Engineer: Which surface does the binder cover on this target, the TnsA endonuclease from Nostocales?

Target: MKMNTIIWWESQIERDYIYLLEIDKSVLAYQGQPFRITYSDNGILRTYTPDFWVTRPDKQQVVEVKPVSKINSPENLNLFRHIHILCQQQGREFVVVTDTMIRIQPKLNVIRIWGNEIRA

Starting minibinder: MDFSPEERREILRLARRALREVIRRFPDRFSPESEPEVVVARSEDGRRPYIFLIFRAPDGREGIYAQ

Analyst: It covers the target's N-terminal stretch through W9, the helix face from R15 to I23, and the C-terminal segment from K107 to R119. All structures and effects here are model predictions, and real binding may differ.

Engineer: Binder Y65, in strand 3, hydrogen-bonds to target N4 and rests against T5. What does Y65F do?

Analyst: It is predicted to strengthen binding greatly and becomes the running best. F65 touches target M1 and T5. The ring may settle better without its hydroxyl, although the N4 bond and some polar contacts elsewhere disappear.

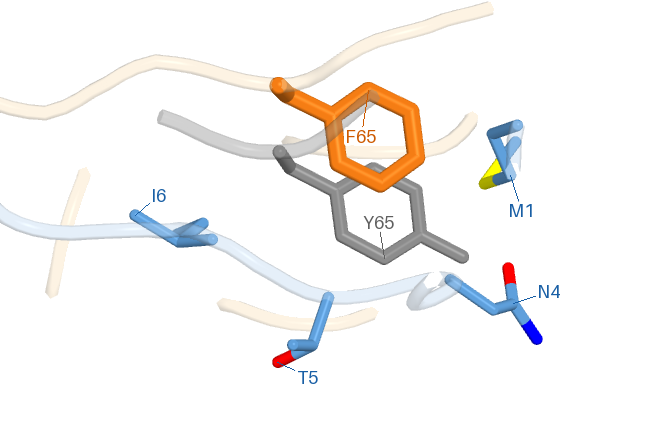
Y65F beside target M1, N4, T5 and I6, with the old side chain gray, the new orange and the target blue. The close-ups each come from a single predicted structure, whose polar contacts are dashed; a bond that most other predictions lack is treated as absent in the text.

Engineer: Binder E62 lies against target W9, pairing with its backbone. What about E62R?

Analyst: The predicted effect is positive, so R62 is carried forward. It keeps both contacts and hydrogen-bonds to the backbone of target E10. Replacing a negative charge near that glutamate may also help.

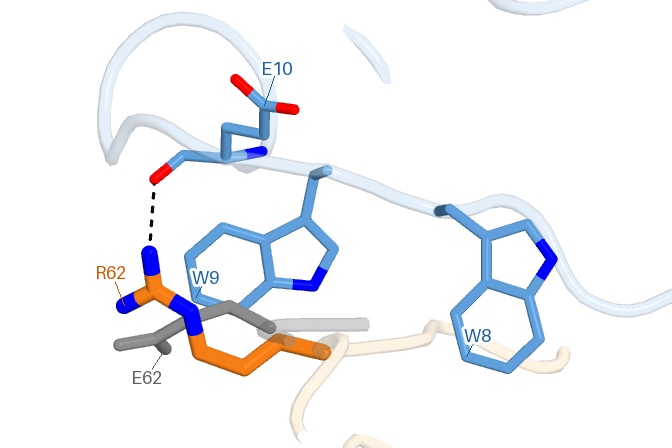
E62R with target W8, W9 and E10.

Engineer: Suppose F26Y, at a binder loop residue touching target T5 and I6, accompanies R62E, which replaces that arginine.

Analyst: Binding is predicted to weaken sharply, and no reliable complex emerges. The reversal probably contributes, and a hydroxyl may suit the I6 patch poorly, but their shares are unclear.

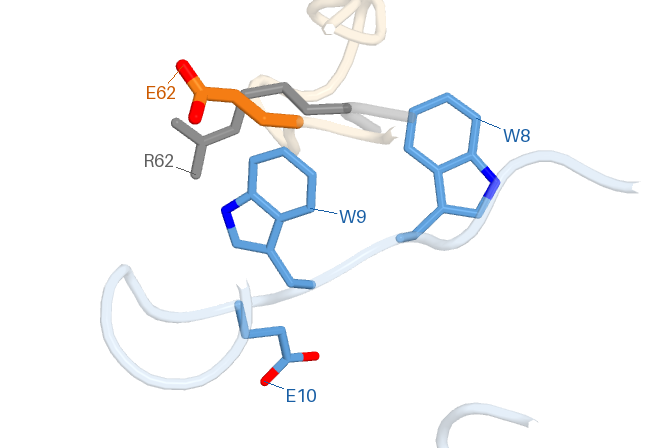
R62E with target W8, W9 and E10.

Engineer: Binder I64 pairs with the backbone of target I7 and nestles among W9, R15, I18 and Y19. How does I64D fare?

Analyst: It is predicted to be severely damaging, leaving the binder's placement uncertain. Burying a charge in this largely hydrophobic pocket is probably too costly, even with R15 nearby.

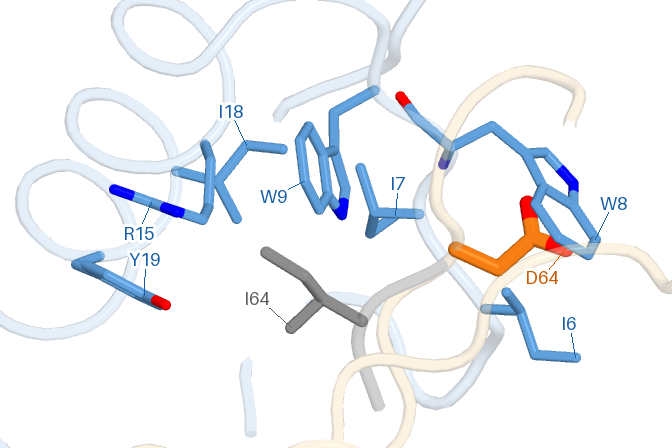
I64D, laid onto the earlier design's pose, with target I6, I7, W8, W9, R15, I18 and Y19.

Engineer: And R62P, at the arginine contacting target W9 and E10?

Analyst: This variant is predicted to bind worse. Proline retains the W9 contacts but loses the E10 hydrogen bond, again suggesting that arginine's reach or charge is useful.

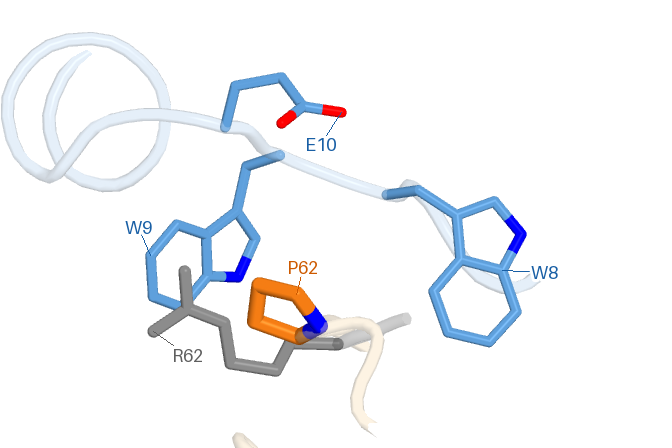
R62P with target W8, W9 and E10.

Engineer: Binder M1 touches target N109. What if M1Q joins R62E, at the W9 and E10 contact?

Analyst: The pair is expected to reduce affinity greatly. Q1 only grazes target I111, and E62 keeps W9 without E10. Losing arginine is a plausible cause, though this variant cannot apportion the effect.

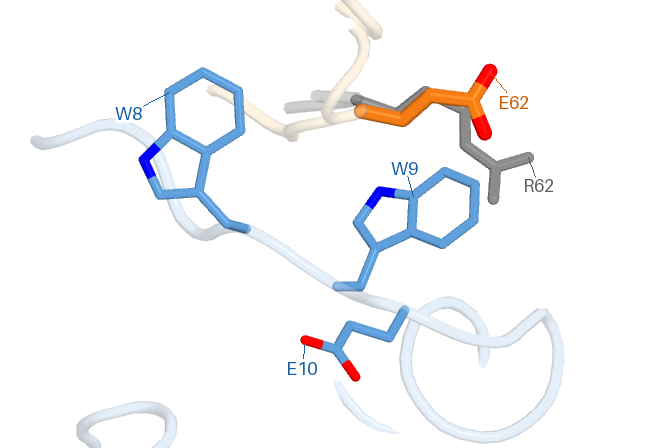
R62E with target W8, W9 and E10.

Engineer: Binder loop residue E44 now just brushes target P106. What comes of E44P?

Analyst: It is predicted to be tolerated, without gain, so the running best stands. P44 has no lasting target contact, and there was apparently little to lose.

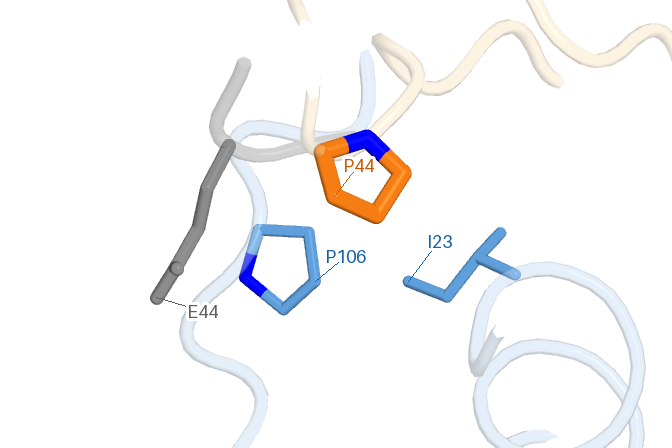
E44P with target I23 and P106.

Engineer: How about E37Q, where the binder's strand 1 lies against target R112?

Analyst: The predicted effect is neutral. Q37 leans on target W114 instead, so the negative charge seems dispensable.

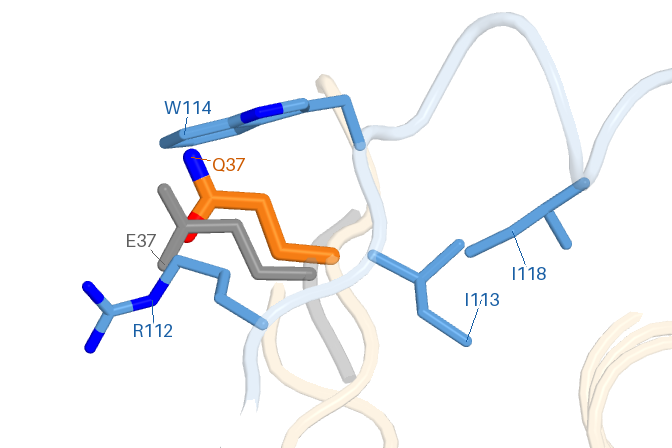
E37Q with target R112, I113, W114 and I118.

Engineer: Binder A41, in the same strand, touches target L108. What happens with A41H?

Analyst: Affinity is expected to stay about level, and alanine remains. Histidine reaches target I23 as well as L108, suggesting spare room that offers little reward for filling it.

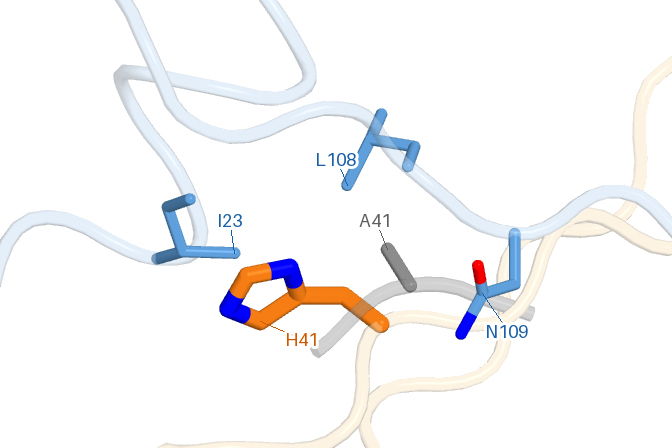
A41H with target I23, L108 and N109.

Engineer: In binder strand 2, F52 sits against target Y19 and E22. What does F52L change?

Analyst: It is predicted to weaken binding. Leucine touches the same residues, but may cover the helix less well than a flat aromatic ring. Some contacts at the target's C-terminal segment also fade.

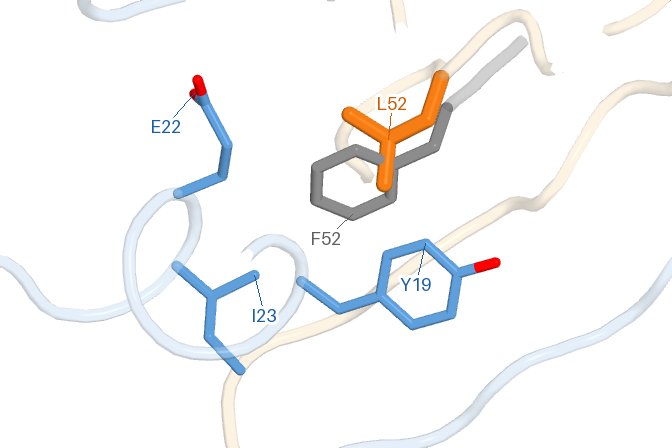
F52L with target Y19, E22 and I23.

Engineer: Consider M1Q, at the binder's contact with target N109, plus G63V, where glycine skims target I6 through W9.

Analyst: The predicted effect is strongly negative, with no dependable binding arrangement. Valine might crowd the closely paired backbones, but neither mutation is isolated here.

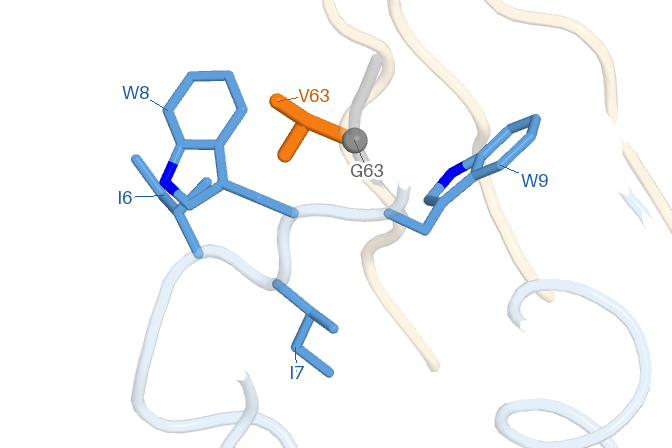
G63V with target I6, I7, W8 and W9.

Engineer: Binder F65 touches target M1, T5 and I6, while A66 touches target M1 and E22. What about F65Y with A66F?

Analyst: Together they are expected to reduce affinity. Both positions keep their partners, so the contacts explain little. The earlier preference for phenylalanine makes the restored hydroxyl suspect, while A66F's own effect is unknown.

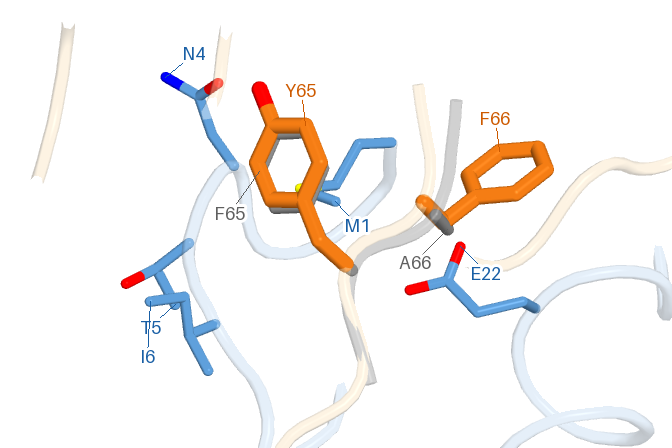
F65Y and A66F with target M1, N4, T5, I6 and E22.

Engineer: In binder strand 2, P49 has no persistent target contact, and I54 meets target W9 and Y19. How do P49L and I54L fare together?

Analyst: The pair is predicted to be advantageous, and both enter the running best. L54 touches target R15 and Y19, while L49 stays off the interface. Leucine might fit the helix better, or removing proline might steady the strand; the credit cannot be divided.

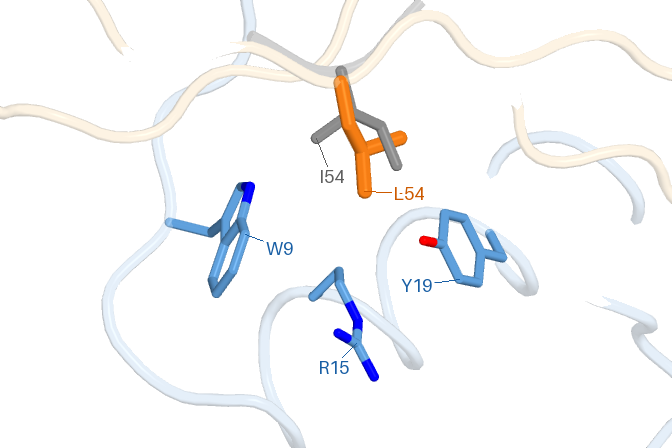
I54L with target W9, R15 and Y19.

Engineer: Binder loop residue P32 has no regular target partner by now. What about P32R?

Analyst: Predicted binding is essentially unchanged, so proline stays. Arginine finds no partner either, and probably faces solvent.

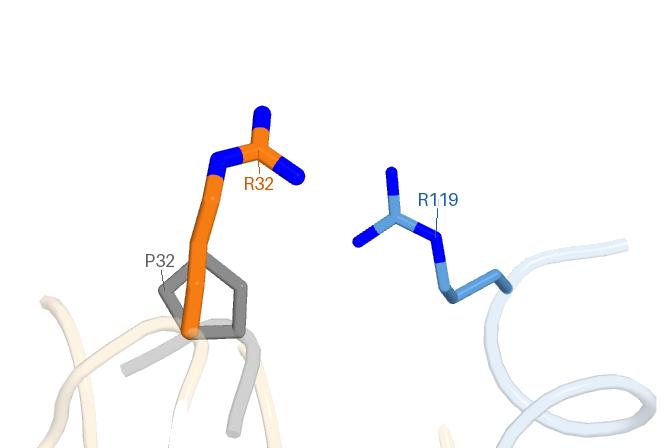
P32R with target R119.

Engineer: Binder E37 rests on target R112, and F65 on target T5. What follows from E37D with F65L?

Analyst: This variant is predicted to bind much worse, even though D37 forms a salt bridge with R112. L65 still touches T5, but binder F26 loses T5 and binder R29 loses I6. Removing the ring may unsettle that patch, though E37D could contribute.

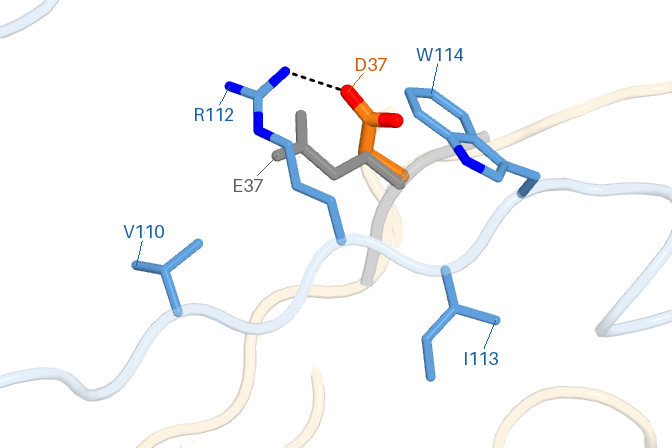
E37D with target V110, R112, I113 and W114.

Engineer: Binder M1 now only brushes target N109. What does M1Q do alone?

Analyst: It is predicted to be tolerated, with no benefit, and methionine stays. Q1 makes the same faint contact. That points toward R62E and G63V in the earlier pairs, although the background has since changed.

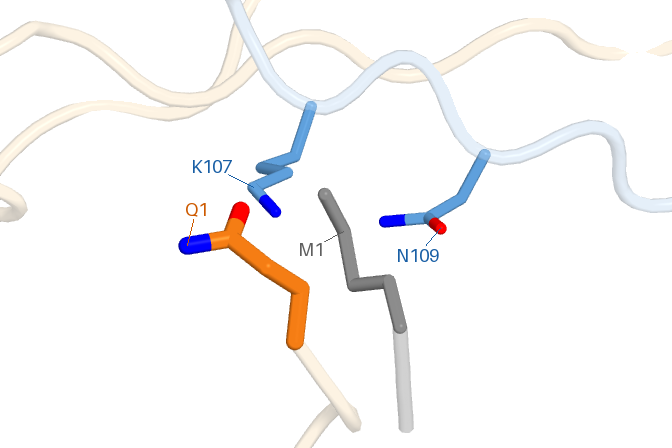
M1Q with target K107 and N109.

Engineer: Which design is best overall?

Analyst: The one carrying Y65F, E62R, P49L and I54L. It has a confidently modelled interface and is predicted to bind far better than the start.

Final design: MDFSPEERREILRLARRALREVIRRFPDRFSPESEPEVVVARSEDGRRLYIFLLFRAPDGRRGIFAQ

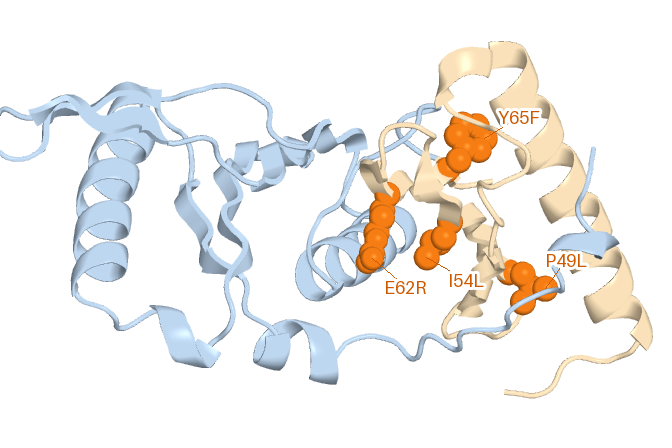
The final complex, target pale blue and binder pale orange, with side chains that differ from the start as orange spheres.

Engineer: What does this target want from a binder?

Analyst: The predictions favor a strand pairing with the backbones of target I7 and W9. Along it, they favor arginine at binder position 62, a hydrophobic residue at 64, phenylalanine at 65 and probably glycine at 63. Against target Y19, they favor an aromatic ring at binder 52, and leucine at 54 when accompanied by L49. Binder F26 and F55 cover target I6, while binder V38 and V39 meet the C-terminal segment, though none is varied alone.

Binder positions 1, 32, 37, 41 and 44 each accept a substitution without predicted gain. The predictions argue against burying a charge at 64, placing glutamate or proline at 62, and shrinking the ring at 52 or, less certainly, at 65.